# Reading the interface of a minibinder on an FHA domain

The surface this binder covers is a patch of strands and connecting loops on a bacterial FHA domain-containing protein. It mixes aromatic and aliphatic side chains with exposed backbone and some positive charge. The binder is a 78-residue miniprotein that meets it with two helices and an N-terminal loop.

Target sequence: MVKLVLSFQGVLVREYALDRPVLTIGRHQENDIVIDHMGVSGTHARVAVDGQSVILTDLRSTNGTYVNGHRVTEAELRPNDWISIGKHILTFKAGAR

Starting binder: SAVRRREPYTPAEREYVPEVLLDFLAPEAAELIREGREEEAVRRLRAQLARMRDVFSPEELEEIFRANLREARRLARQ

The two are predicted to dock like this:
């Protein structure tokens, strides 16, 4: 089971199962993971599941996408990586149930 | 693979990341402190901050650590 756990100021907002090959992240409601905050681009980033790999890609966002404090263009996610987008955190979970 | 390339940290990023960390890490540490597990809270804070040792100096990481522990203690008393 792989998922992204969205939090804001340390509080759980929602969990998103990565149950599709590609999920988009952004402010617009068309995104699979919607972060409705002014510091988030309309279509900010995407996560792609490719076999056993989960790849995060920044889609030329205004404020950037960060993994464990590092600004990234593209990164393979590892369990418990934290992704920051604006003031929101997405934590990657991949475990046996 | 990890990050494709390591990007230099801008002045704005150096301000942004500590603010986000405070909002993210201190509440989790506070929960552990309320449970009487402050030594574990300290250990986890240090482990998380160690992930950024190539972005922040040891002195900066210590300042960020102290800010997070202070906030966690404050939150735990609420």
């Amino acid at each position: 089971m792989v998922k992204l756990v969205l939090s804001f100021q340390g509080v759980l907002v929602r969990e998103y199962a990565l149950d599709r090959p590609v999920l988009t992240i952004g402010r617009h409601q068309e995104n699979d993971i919607v972060i409705d905050h002014m510091g988030v681009s309309g279509t900010h980033a995407r996560v792609a599941v490719d076999g056993q790999s989960v790849i995060l890609t920044d889609l030329r966002s205004t404020n950037g996408t960060y993994v464990n404090g590092h600004r990234v263009t593209e990164a393979e996610l590892r369990p418990n990586d934290w992704i920051s987008i604006g003031k929101h955190i997405l934590t990657f979970k991949a475990g046996a149930r | 693979s990890a990050v494709r390339r390591r990007e230099p940290y801008t002045p704005a990023e150096r301000e942004y990341v500590p603010e986000v960390l405070l909002d993210f890490l201190a509440p989790e540490a506070a929960e552990l402190i309320r449970e009487g597990r402050e030594e574990e809270a300290v250990r986890r804070l240090r482990a998380q901050l160690a992930r950024m040792r190539d972005v922040f100096s040891p002195e900066e990481l210590e300042e960020i650590f102290r800010a997070n522990l202070r906030e966690a203690r404050r939150l735990a008393r609420q």

All structures and binding effects described here are computed, and none has been measured. Each step makes one or two replacements in the best design so far and is compared with that design.

## Helix 1 against Y66, R71 and W82

Q: Binder E13, in helix 1, packs against and hydrogen-bonds to target Y66 and forms a salt bridge with target R71. Binder D54, in helix 2, hydrogen-bonds to target H70. What do E13D and D54N do together?

A: The variant ranks lower, and its position on the target is uncertain. Aspartate may be too short to reach E13's partners, but the loss of charge at 54 could also be responsible.

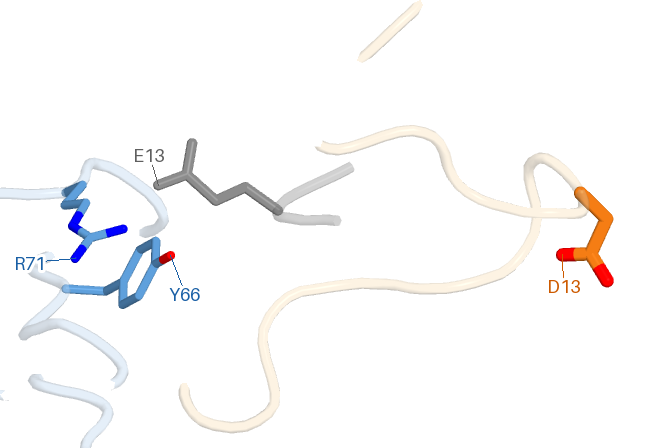
E13D near target Y66 and R71, overlaid on the earlier pose, with the old side chain gray, the new one orange and target residues blue. Throughout, dashed lines are the polar contacts of just the one model drawn; the text counts only contacts that most of the models share.

Q: What if E13K alone changes the residue that meets target Y66 and R71?

A: Predicted binding is weaker, and no reliable complex emerges. Lysine would put a positive charge beside R71, probably exchanging attraction for repulsion.

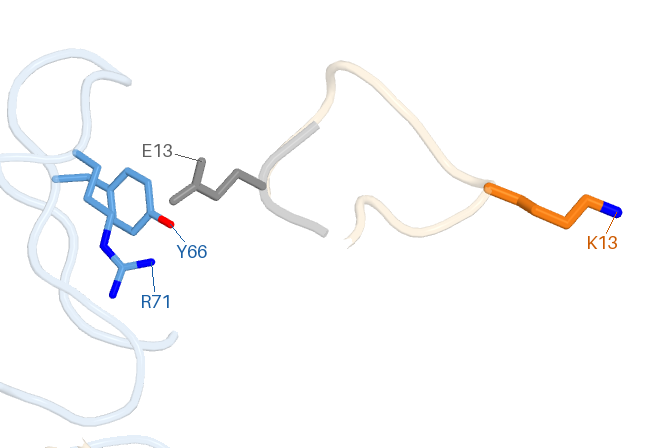
E13K overlaid on the earlier pose, beside target Y66 and R71.

Q: Binder Y16, in helix 1, rests on target Y66 and G86 and hydrogen-bonds to S84 and the G86 backbone. How does Y16H fare?

A: It underperforms in silico, with no dependable placement. Histidine is aromatic and polar, but its smaller ring probably cannot span the same partners.

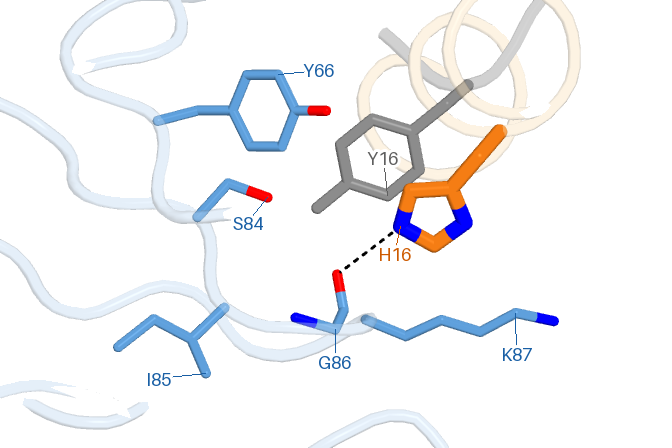
Y16H with target Y66, S84 and G86.

Q: Binder L21, in helix 1, packs against target W82, while E7, in the N-terminal loop, has no lasting contact. What follows from E7R with L21K?

A: Predicted binding is reduced, and the binding mode is unresolved. Losing leucine's hydrophobic fit against the tryptophan is a plausible cause, although E7R cannot be excluded.

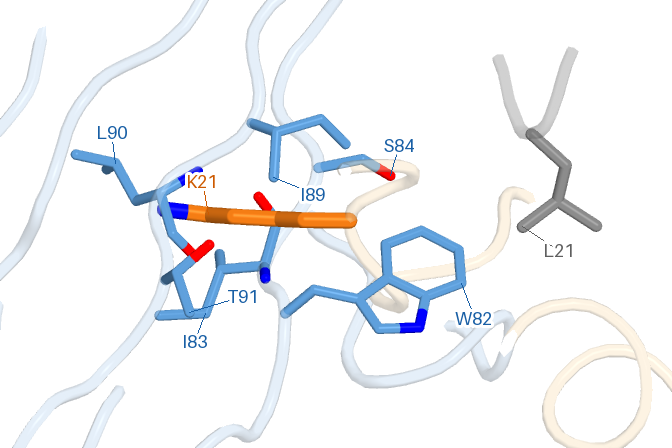
L21K overlaid on the earlier pose, near target W82, S84 and I89.

## Helix 2 and the loop from N68 to H70

Q: In helix 2, binder R51 hydrogen-bonds to target N68 and the N80 backbone, and M52 lies against target G69. What happens with R51Q and M52L?

A: Predicted binding is essentially unchanged, and the starting design stays. Q51 packs against and hydrogen-bonds to N68, and its backbone bonds to H70, while L52 touches G69 and H70. These contacts may roughly offset the lost bond to N80.

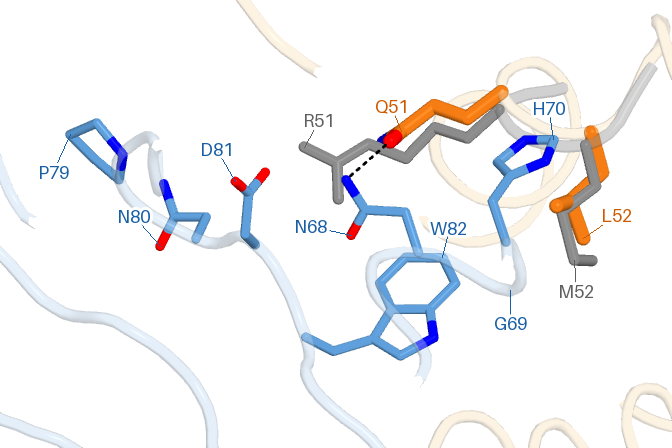
R51Q and M52L with target N68, G69, H70 and N80.

## The face from G86 to W82

Q: Y16I puts a branched aliphatic side chain where the binder's tyrosine meets target Y66, S84 and G86. How does it compare?

A: It ranks lower and cannot be placed with confidence. Isoleucine has neither a flat ring nor a hydroxyl, so hydrophobicity alone seems insufficient.

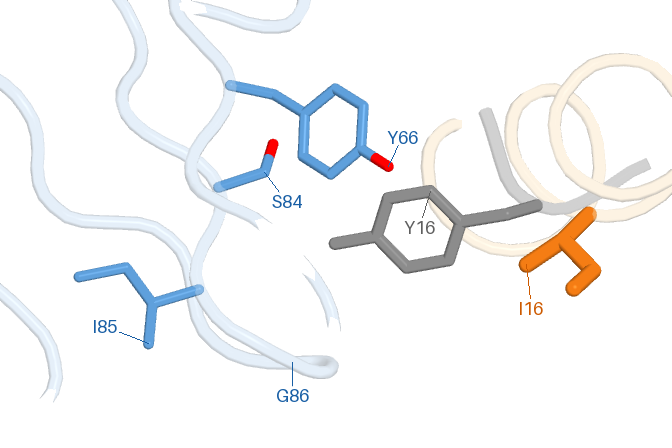
Y16I with target Y66, S84 and G86.

Q: Y16K offers a long chain and an amine to those same target residues. What is the result?

A: Predicted binding is weaker, with an uncertain pose. Lysine can donate hydrogen bonds, but its flexible chain is probably a poor substitute for a ring.

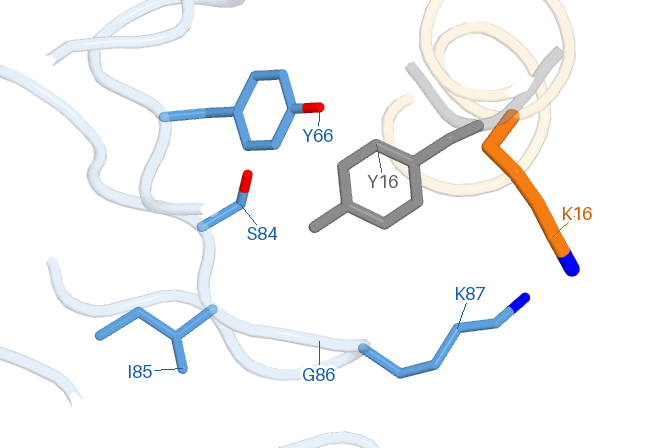
Y16K overlaid on the earlier pose, near target Y66, S84, G86 and K87.

Q: Y16R brings a planar guanidinium group to the tyrosine's place by target Y66, S84 and G86. How does that go?

A: The variant underperforms in silico and has no trustworthy pose. Arginine can stack and hydrogen-bond, but likely with the wrong geometry here, and it adds positive charge near target K87.

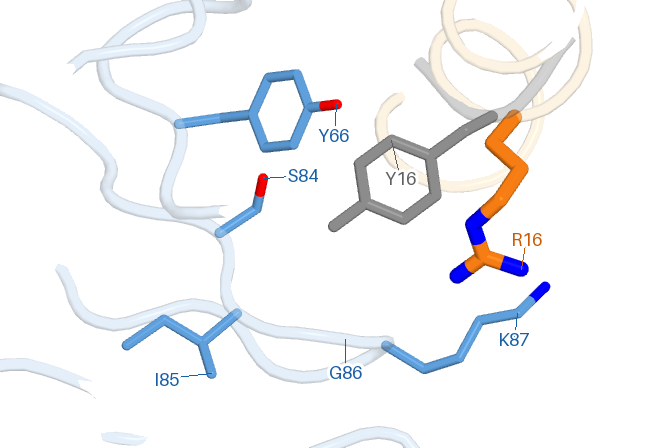
Y16R overlaid on the earlier pose, near target Y66, S84, G86 and K87.

Q: Farther along helix 1, binder F24 packs against target W82 and I89. What does F24K do?

A: Predicted binding is stronger, and this becomes the best design so far. K24 keeps the contacts with W82 and I89, and binder V20 now reaches W82 too. Lysine's methylene groups can cover hydrophobic surface while its amine stays in water, and the slimmer chain may let the helix settle closer.

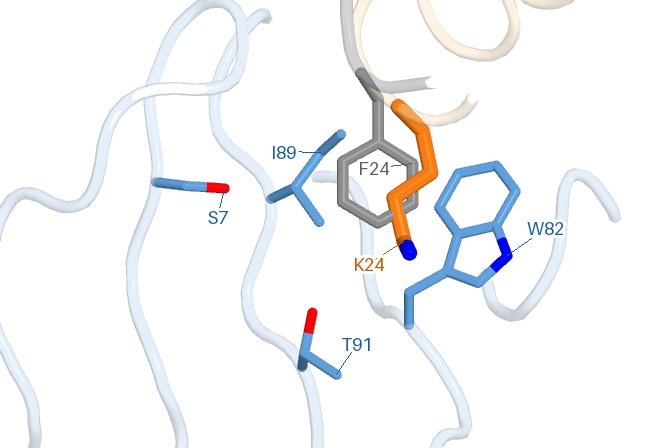
F24K with target W82, I89 and T91.

Q: With binder K24 on target W82 and I89, and Y16 still at Y66, S84 and G86, what comes of Y16R plus K24M?

A: The pair ranks far lower, and the complex is poorly defined. Y16R already lowered the ranking by itself, so this step says little about methionine at 24.

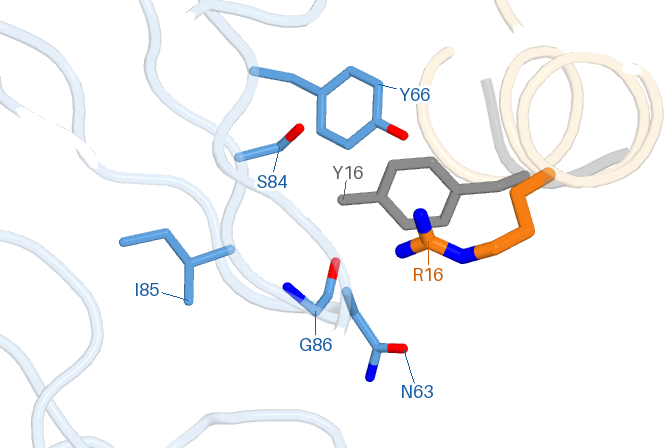
Y16R overlaid on the earlier pose, near target Y66, S84 and G86.

## Around G69

Q: Binder M52 lies against target G69. How does the similarly sized but polar replacement M52Q perform?

A: Predicted binding is reduced, and no clear binding mode appears. In this design, the amide may fail to make up for methionine's nonpolar packing, though there is no reliable structure to confirm it.

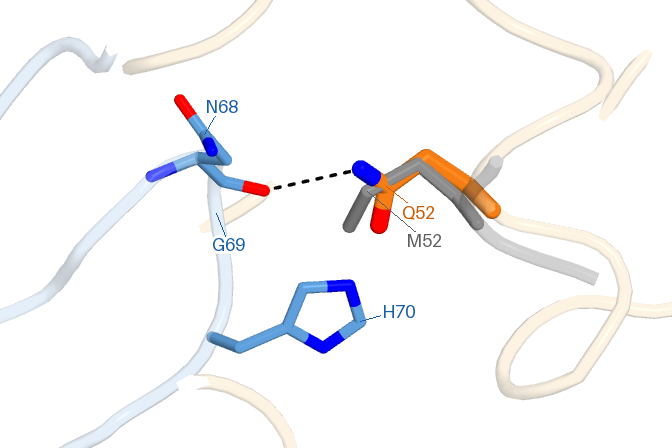
M52Q with target N68, G69 and H70.

Q: Binder V17, in helix 1, packs against target Y66. What does the extra carbon of V17I do?

A: The variant outperforms the best design so far in silico and takes its place. I17 keeps Y66 and also reaches G69. Glycine has no side chain, so it likely leaves room that a slightly larger hydrophobic residue can fill.

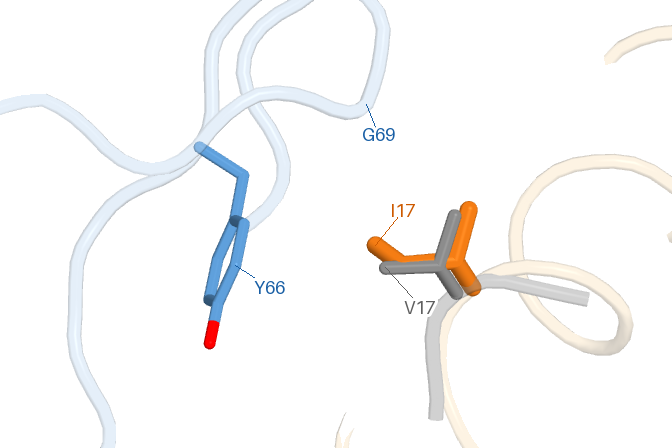
V17I with target Y66 and G69.

Q: By now binder R51 only grazes target N68 and H70, while V55, also in helix 2, packs against H70. What about R51Q with V55I?

A: Predicted binding is improved, and both replacements are kept. The Q51 backbone hydrogen-bonds to H70, and I55 just brushes G69 and H70. Elsewhere, binder Y9 moves its hydrogen bond from the G69 backbone to that of R71, Y9 and E13 pack against R71, and V20 leaves I89. The gain may come from this reseating, and neither replacement can be credited alone.

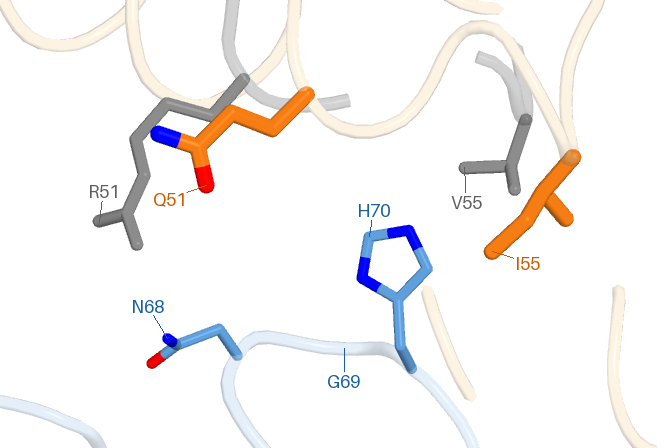
R51Q and V55I with target N68, G69 and H70.

## G86, K87 and the surface around R71

Q: Binder Y16 still bridges target Y66, S84 and G86. How does the small amide of Y16N compare?

A: Predicted binding is much weaker, and the placement is unreliable. Like the other replacements at 16, asparagine lacks a large ring tipped with a hydroxyl, which suggests the site needs that combination.

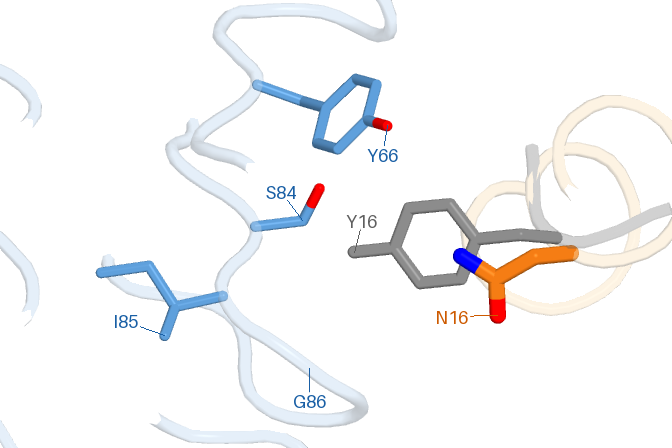
Y16N overlaid on the earlier pose, near target Y66, S84 and G86.

Q: Binder R5, in the N-terminal loop, lightly touches target R71 and T73, and E19, in helix 1, forms a salt bridge with target K87. What do R5L and E19Q bring?

A: The variant ranks lower. L5 packs against T73, but Q19 has no stable partner. Binder Y9 and I17 regain contact with G69 and V20 with I89, while E13 stops packing against R71. The lost salt bridge is a likely cost, though this step does not isolate it.

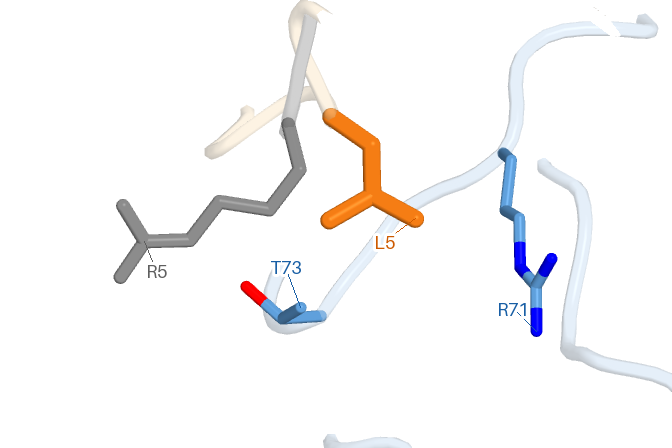
R5L with target R71 and T73.

Q: The backbone of binder E7 now hydrogen-bonds to target R71, and K24 lies on target W82 and I89. What happens with E7R and K24N?

A: Predicted binding is greatly reduced. R7 sits close to the like-charged R71, and binder Y9 and E13 no longer pack there. N24 keeps I89 and bonds to the backbone of target Q9 but loses W82. Binder V20 also leaves S84, while Q51 gains packing on N68. Repulsion and the shorter chain at 24 may both contribute.

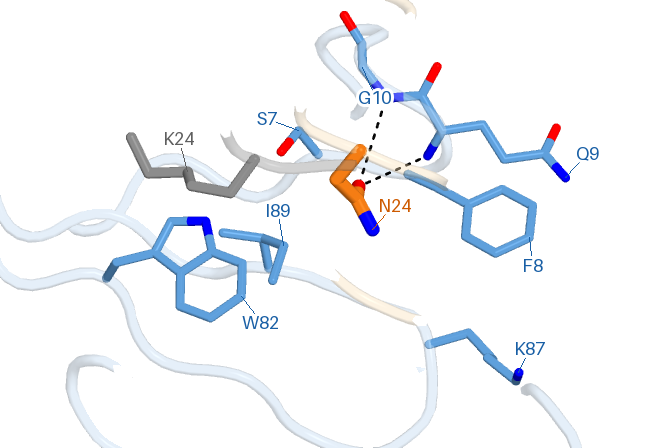
K24N with target Q9, W82 and I89.

Q: Binder Y9, in the loop before helix 1, packs against target R71 and bonds to its backbone. Binder E13 contacts target Y66 and pairs with R71. How do Y9W and E13Q fare?

A: They underperform in silico by a wide margin, leaving no credible pose. Glutamine cannot form the salt bridge, and tryptophan is bulkier and has no hydroxyl, so either could unsettle the hold on R71.

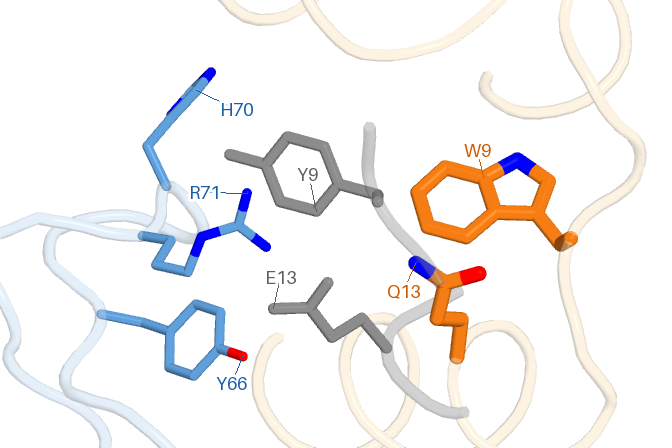
E13Q and Y9W overlaid on the earlier pose, near target Y66, H70 and R71.

Q: Binder S1 makes only glancing contact with target A75 and E76. What if S1G accompanies Y9F, which removes the hydroxyl from the ring lying on target R71?

A: The design ranks far lower, and its position is uncertain. Losing Y9's hydrogen bond is the more obvious explanation, but a more flexible N-terminus could matter too.

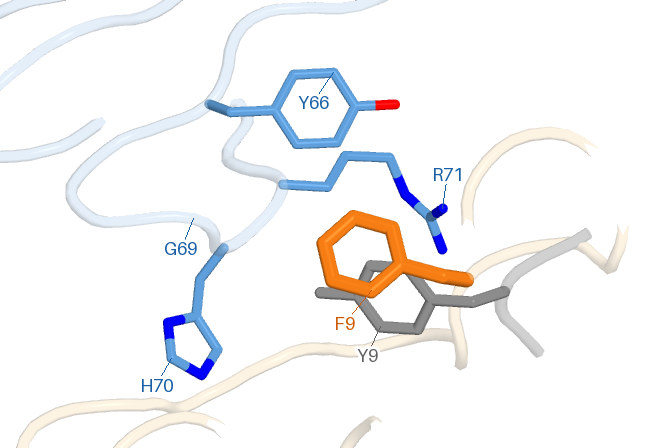
Y9F overlaid on the earlier pose, near target G69, H70 and R71.

## W82 and N68

Q: Binder L25, in helix 1, has no consistent target contact, and M52 now packs against target G69 and H70. What do L25F and M52Q do together?

A: Predicted binding is stronger, and both are carried forward. F25 reaches W82, and Q52 hydrogen-bonds to the N68 backbone. Binder R5 now packs against R71 despite their like charges, and E13 stops packing on Y66. M52Q alone ranked lower in an earlier design, so the difference may lie in F25's aromatic contact or in the intervening replacements, which could position Q52 better.

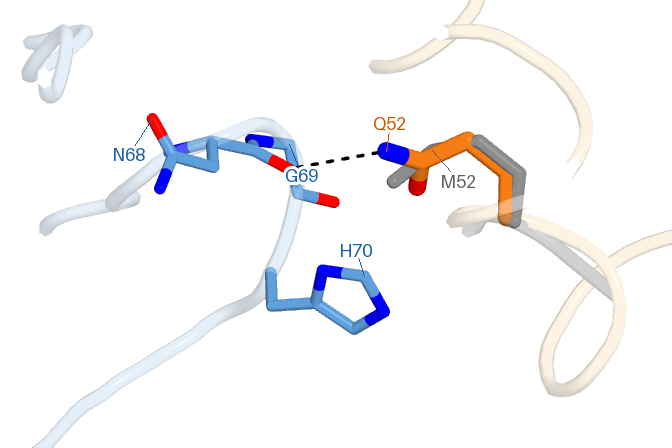
M52Q with target N68, G69 and H70.

## What the predictions favor on this surface

That step gives the best design overall, carrying V17I, F24K, L25F, R51Q, M52Q and V55I. It ranks far higher than the start and has a confidently predicted interface.

Final binder: SAVRRREPYTPAEREYIPEVLLDKFAPEAAELIREGREEEAVRRLRAQLAQQRDIFSPEELEEIFRANLREARRLARQ

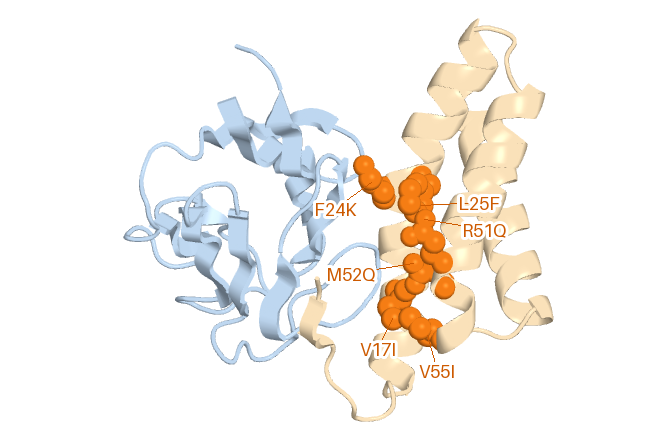
The final complex, with the target pale blue, the binder pale orange and side chains that differ from the start shown as orange spheres.

The predictions favor tyrosine at binder position 16, combining ring packing on target Y66 and G86 with hydrogen bonds to S84 and the G86 backbone. Beside it, isoleucine suits position 17. Target R71 is best met by glutamate at 13 and probably tyrosine at 9, while glutamate at 19 appears useful opposite target K87.

Around target W82, the favored design supplies nonpolar surface from V20, L21, F25 and the long stem of K24, which also covers I89. The target loop from N68 to H70 takes hydrogen bonds from binder Q51, Q52 and D54 and packing from I55, although glutamine at 52 seems to depend on its surroundings. The binder's first residues pair as a strand with target T73 to E76, a feature the steps scarcely test.

The predictions argue against replacing binder Y16 or reversing the charge of E13. With less certainty, because these replacements came in pairs, they also discourage shortening or neutralizing E13, removing Y9's hydroxyl, neutralizing E19, and placing arginine at 7, lysine at 21 or a short polar side chain at 24.